Recognizing strand and loop on a fish C-type lectin

A surface that is part strand and part loop poses a double chemical problem. A binder has to cover exposed hydrophobic side chains while finding partners for the polar groups that it takes away from water. The target here is C-type lectin domain family 17, member A-like, from Cypriniformes, possibly a single domain of the protein, and the binder is a nanobody. All structures and effects described come from computation, and none from experiment.

Target sequence: MDGWRCYQSTLYYISSEEKNWSESKQDCSKRGANLTIINSNEEQDFFKTHDNVWIGLNNMEGTWKWVDGSPLTLSFWASGEPDGAKECVVTSEWKTLPCSSTFKWTCERKPSIEIKNL

Starting nanobody: EVQLVESGGGLVQTGDSLRLSCAASGSTSDILLYAWFRQAPGKQRELVARVFNGGETNYADFAKVRFTISRDTAKQTVYLQMSSLRPEDTAVYYCAVEDFSRVYWGQGTQVTVSS

In silico complex, binder last:
Amino acid sequence: MDGWRCYQSTLYYISSEEKNWSESKQDCSKRGANLTIINSNEEQDFFKTHDNVWIGLNNMEGTWKWVDGSPLTLSFWASGEPDGAKECVVTSEWKTLPCSSTFKWTCERKPSIEIKNL
Amino acid sequence: EVQLVESGGGLVQTGDSLRLSCAASGSTSDILLYAWFRQAPGKQRELVARVFNGGETNYADFAKVRFTISRDTAKQTVYLQMSSLRPEDTAVYYCAVEDFSRVYWGQGTQVTVSS
Repeated sequence: MDGWRCYQSTLYYISSEEKNWSESKQDCSKRGANLTIINSNEEQDFFKTHDNVWIGLNNMEGTWKWVDGSPLTLSFWASGEPDGAKECVVTSEWKTLPCSSTFKWTCERKPSIEIKNL
Repeated sequence: EVQLVESGGGLVQTGDSLRLSCAASGSTSDILLYAWFRQAPGKQRELVARVFNGGETNYADFAKVRFTISRDTAKQTVYLQMSSLRPEDTAVYYCAVEDFSRVYWGQGTQVTVSS
């Protein structure tokens, strides 16, 4: 079932529909979010039960970059990945796939209402 | 559109408890979190506590011990239970909700704590 969930003060949307990567990115933008950026072990563990879900990582410009333009630093590639001929990435262990393939997707955003930490 | 109505404010004494309520109505199906803010005279509005639709809560440092945020999901209502009130808790308390596109605000309810 689709919907928004909170994990570690980030809001995640996981779709019940399937779309290609670009359409998934567009859907996240319409929701005020981005395709999910995974940048910690805890965040990766949160998605371990969600196989074949698009995340915001691609190699379309010749290097692995997140949808916010940040470079890939922490990665969770499955054995034998990445395949440089396939430019988009799914969970759970990261696998590369053609961006034209259709899968469920995950969006993230921070709440606008924030607790400032000391 | 979401409409928020706060209630439960008033004049109380130091050490008293008070429970604030905020009823949400309108397009409430997409609400992701509820929050309480407060604004003392001459100060900026500050977050007191928030609760996500999945139940996760977070508190400002000043509120962690004395205040509790909770929800009644059937009534679309969020509460702030305040205990051991002090004069520095005197403020207008605002309910806020966030859906996936906007933050909505109530009109506020005054809490005045006398010494």

Numbering runs sequentially along each chain and follows no antibody scheme. The target presents W4, C6, L11 and R109 on strands, with Q8, S9 and the stretch from P111 to I115 in loops. Each trial is compared with the working design, the best one found up to that point.

The first trial combines R50->M in CDR2 with D99->W in CDR3 and is predicted to diminish binding. The binder's R50 hydrogen-bonds to the target's S9 and the backbone of I113, while D99 bonds through its own backbone to R109. Methionine cannot reproduce arginine's bonds, but the variant has no reliable pose, and neither replacement can be blamed alone.

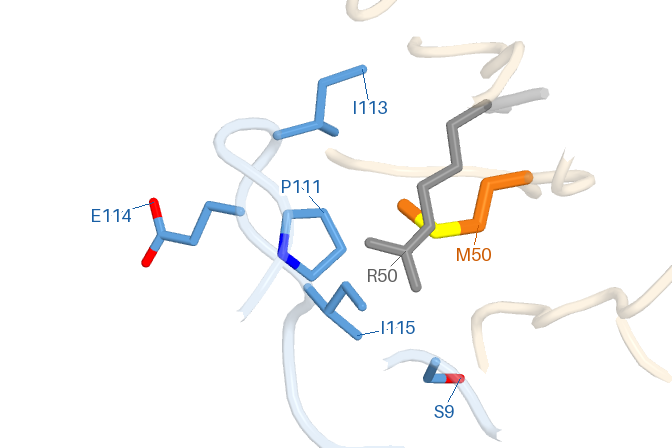
R50->M near target S9, I113 and I115, with the old side chain gray, the new one orange and target residues blue. The close-ups each come from a single predicted structure, whose polar contacts are dashed; some don't hold up in repeat predictions, and the text doesn't count them.

V103->F in CDR3 brings a large predicted loss. The valine lies against the target's I113, as do the binder's L33, A35, F37 and E98. An aromatic ring probably overfills this shared space, although the model is too uncertain to show it.

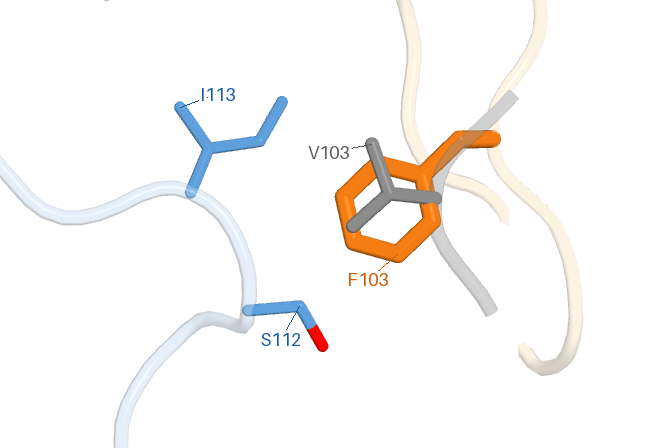
V103->F with target S112 and I113.

L33->I in CDR1 together with N53->D in CDR2 is predicted to be neutral. Isoleucine keeps leucine's contacts with the target's P111 and I113, and the binder's R50 now also rests on I113. Position 53 gives up only a glancing contact with W4. The pair is not retained.

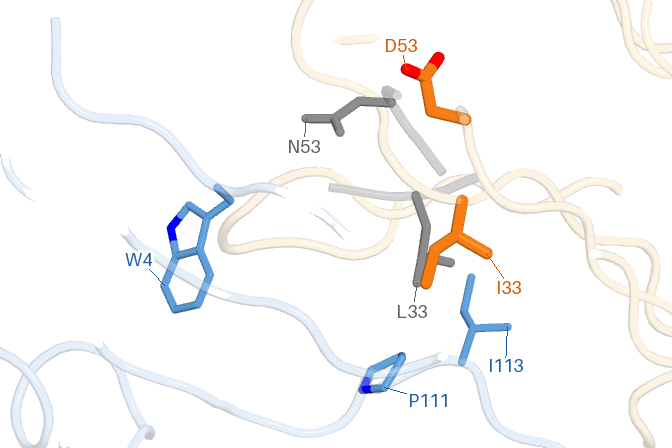
L33->I and N53->D with target W4, P111 and I113.

With A96->R at the base of CDR3, predicted binding is much weaker. Alanine just grazes the target's I113, and the arginine variant cannot be placed with confidence. A long, charged side chain plausibly fits poorly beside this hydrophobic contact.

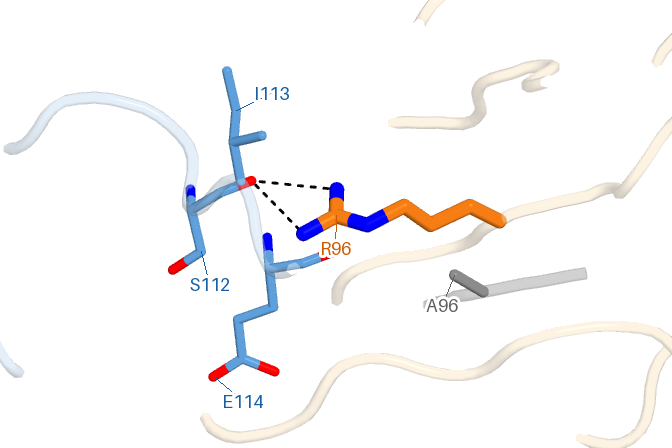
A96->R with target S112, I113 and E114.

Y59->F in CDR2 leaves predicted binding essentially unchanged and is set aside. Either ring only brushes the target's I115, so the hydroxyl appears to contribute little.

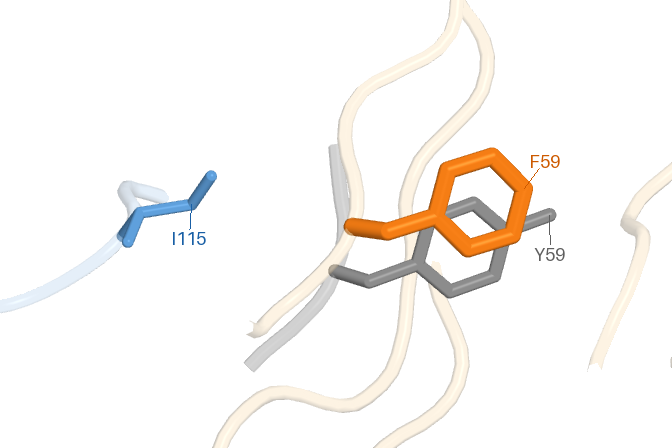
Y59->F with target I115.

The CDR3 pair E98->Y and F100->L is predicted to be strongly deleterious. E98 forms a salt bridge with the target's R109 and hydrogen bonds with the S112 side chain and the backbone of S112 and I113, while F100 covers W4. Tyrosine lacks the carboxylate that suits this polar network, a likely source of trouble, but two residues change and no dependable pose emerges.

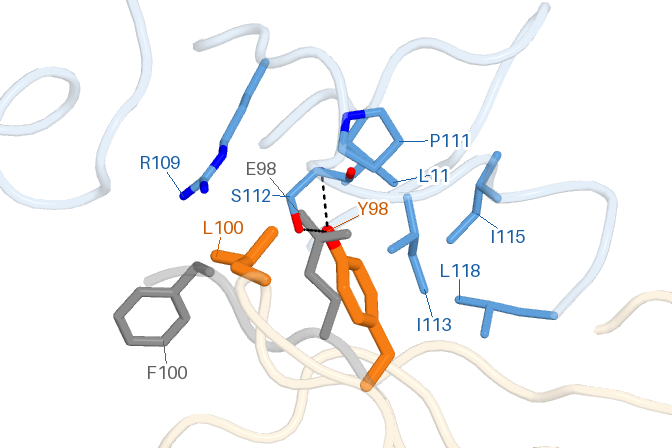
E98->Y and F100->L with target residues including R109, P111, S112 and I113.

G54->D in CDR2 is predicted to boost binding and enters the working design. Glycine has no consistent contact, whereas aspartate reaches the target's C6, and the binder's N58 gains a hydrogen bond to S9. No salt bridge appears, so the benefit may come from added packing and a better seated loop.

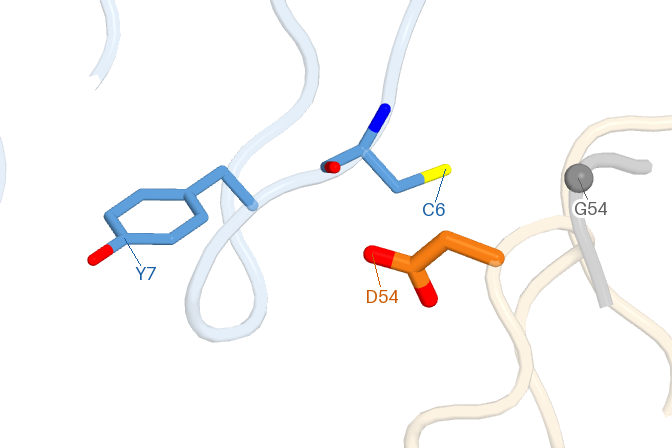
G54->D with target C6 and Y7.

D54->K with F100->I is predicted to be neutral, so D54 and F100 stay. Lysine leaves the target's C6 to lie along G3 and R5 and bond to the backbone of D2, at the price of approaching the like charge of R5. Isoleucine keeps the backbone bond to R109 but loses W4, and the binder's F52 and E56 shed contacts with S9 and Q8, respectively. Gains and losses may cancel.

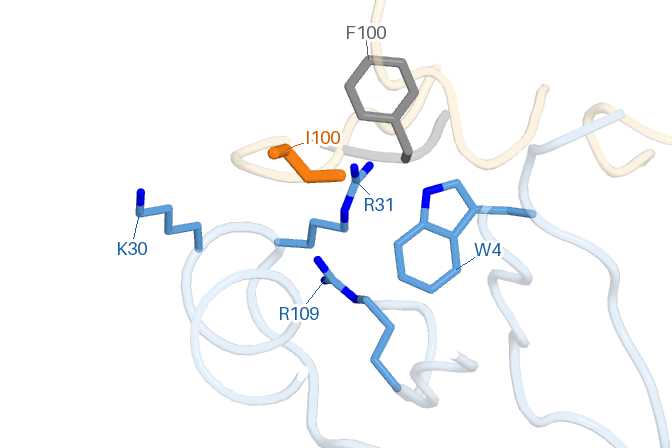
F100->I with target W4, K30, R31 and R109.

A variant carrying F52->Y in CDR2 and F100->L is predicted to bind more weakly. F52 spans the target's C6, S9, L11 and P111. Tyrosine keeps only C6 and L11, and the nearby binder residue E56 loses its hydrogen bonds to S9. Leucine preserves the contacts of position 100, which casts suspicion on the added hydroxyl without isolating it.

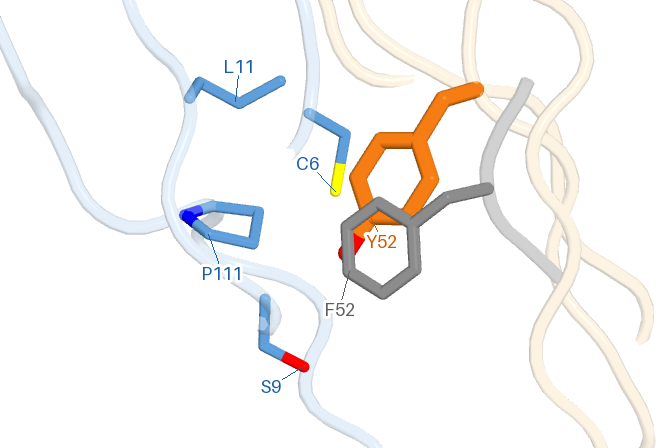
F52->Y with target C6, S9, L11 and P111.

A35->I in CDR1, combined with Y59->F, gives a predicted loss. Though larger than alanine, isoleucine makes less contact with the target's I113. The binder's L33 slips from I113 to L11, F100 picks up L11 and Y12, and F59 skims L118, while R50 and E56 lose bonds to S9 and Q8, respectively. Since Y59->F alone is neutral in the starting design, bulk at position 35 is the likelier cause of the shift.

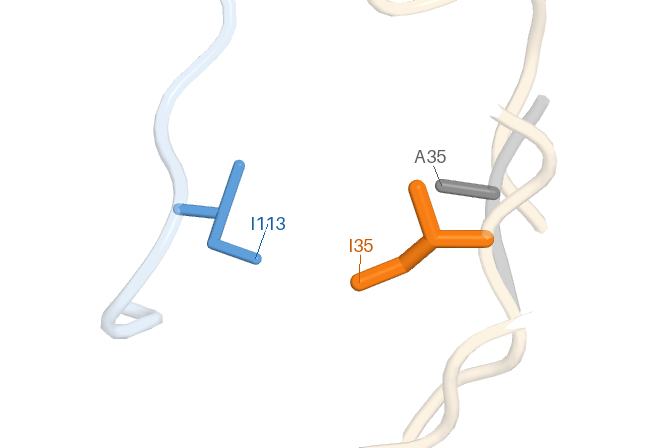
A35->I with target I113.

F52->L alone is predicted to diminish binding. Leucine still meets the target's C6 and S9 but no longer L11 or P111, and the binder's N58 loses its bond to S9. The broad, nonpolar phenyl ring seems better suited to bridging the two parts of the site.

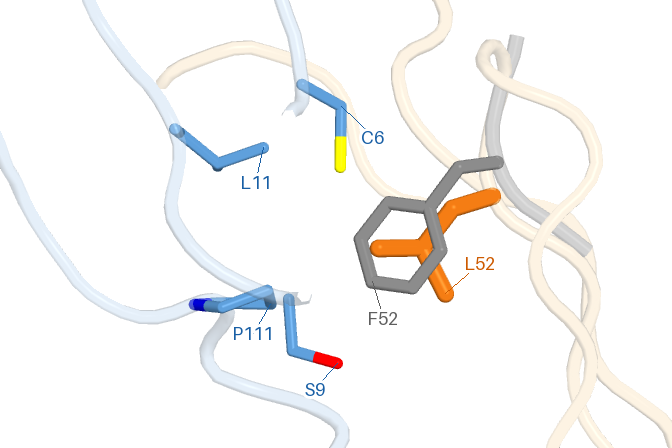
F52->L with target C6, S9, L11 and P111.

Predicted binding is weaker with D99->V. The backbone hydrogen bond to the target's R109 disappears, and valine makes no lasting contact. Because any residue has that backbone, the effect is probably indirect, perhaps through the shape of CDR3.

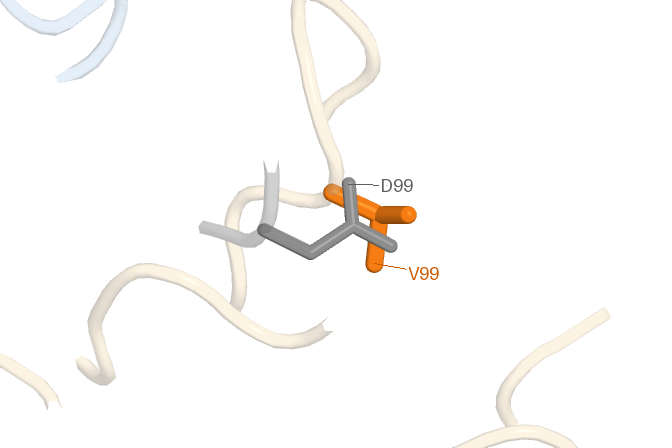
D99->V, with no target residue near enough to be drawn.

R50->G is predicted to be deleterious. Removing the side chain abolishes its hydrogen bonds to the target's S9 and I113, and the bond from the binder's N58 to S9 goes too. L33 and F52 gain contact with I115, and E98 with I113, but this packing apparently does not make up for the polar links.

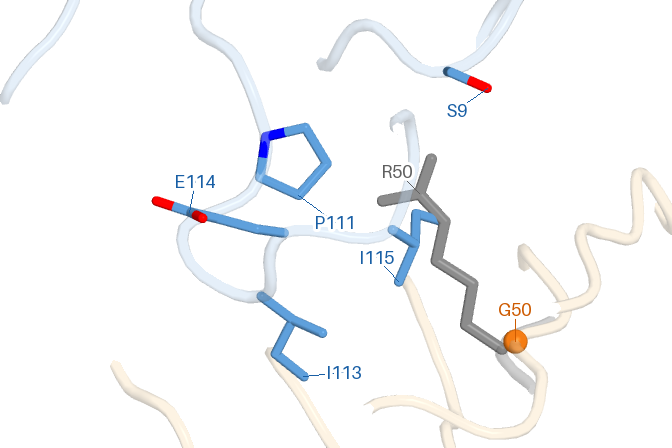
R50->G with target S9, I113 and I115.

F100->W makes no appreciable difference to predicted binding and is not adopted. Tryptophan keeps both the contact with the target's W4 and the backbone bond to R109, while the binder's N58 loses touch with I115. More aromatic surface seems to add nothing here.

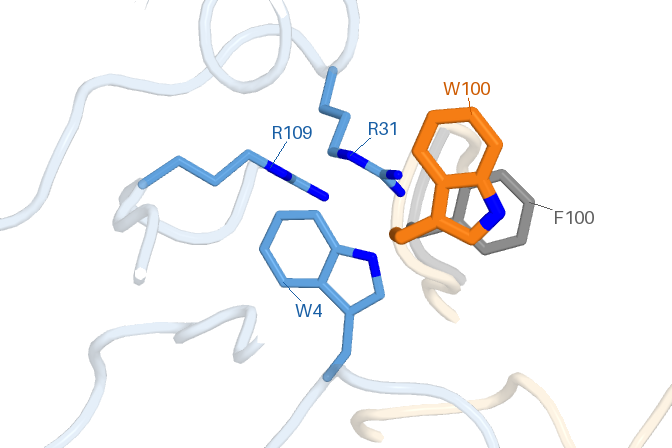
F100->W with target W4, R31 and R109.

L33->I with F100->P yields a large predicted gain, and both enter the working design. I33 still meets the target's P111 and I113, and P100 retains W4 and the backbone bond to R109. The binder's R50 and E98 add packing against I113. These modest changes do not fully explain the size of the gain. Proline may hold CDR3 in a favorable shape, but the trial does not separate the two replacements.

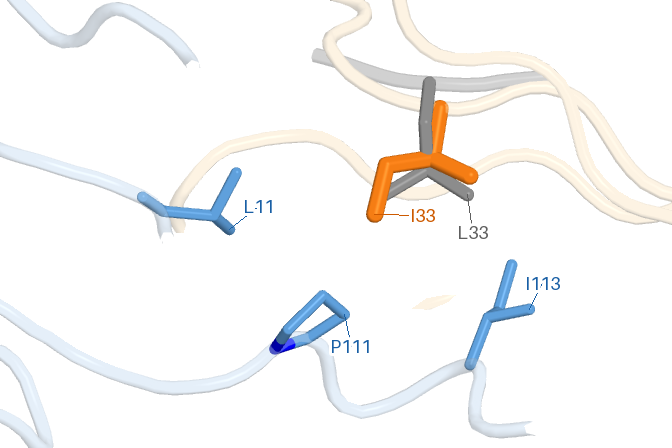
L33->I with target L11, P111 and I113.

With P100->L, the design is predicted to bind far more weakly. Leucine touches the target's W4 and also M1, but the backbone bond to R109 is lost, as is the contact of the binder's L32 with C6. Proline therefore matters when I33 is present. Other side chains, including leucine, keep that bond in earlier designs, so proline's advantage may lie in restraining the loop as a whole.

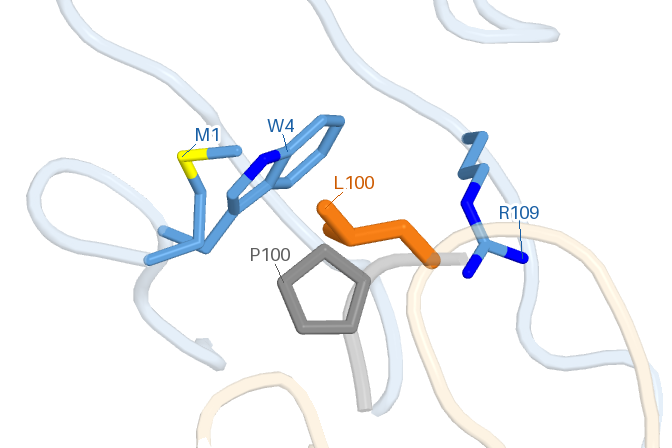
P100->L with target M1, W4 and R109.

The best design overall carries L33->I, G54->D and F100->P. Its predicted binding is much stronger than that of the starting nanobody, and its modelled interface is moderately confident.

Final nanobody: EVQLVESGGGLVQTGDSLRLSCAASGSTSDILIYAWFRQAPGKQRELVARVFNDGETNYADFAKVRFTISRDTAKQTVYLQMSSLRPEDTAVYYCAVEDPSRVYWGQGTQVTVSS

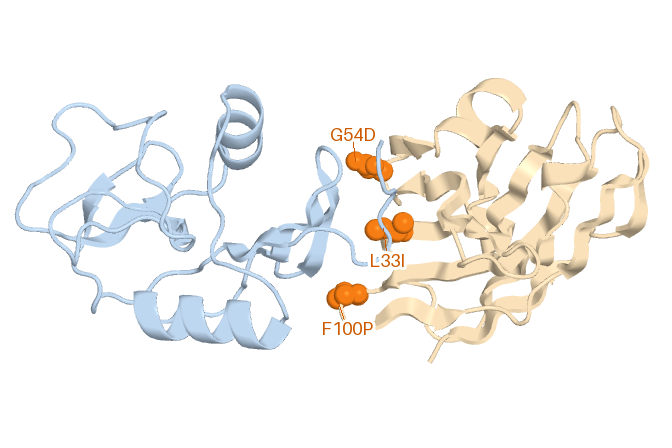
The final complex, with the target pale blue, the binder pale orange and the side chains that differ from the start as orange spheres.

For this target, the predictions favor a close hydrophobic fit around I113, supplied by the binder's I33, A35, F37, L47 and V103, with L32 and the phenyl ring of F52 covering the strand surface at C6 and L11. They favor glutamate at 98 for the target's R109 and S112, arginine at 50 for the backbone of I113, and keeping E56 bonded to S9. Aspartate at 99 and proline at 100 suit the CDR3 backbone that meets R109, with the proline also resting on W4. Aspartate is preferred to glycine at 54, although its contact with C6 does not persist in the final model. The predictions argue against added bulk at 35, 96 and 103, against trading away the phenyl ring at 52 or the charged side chains at 50, 98 and 99, and against leucine in place of proline at 100.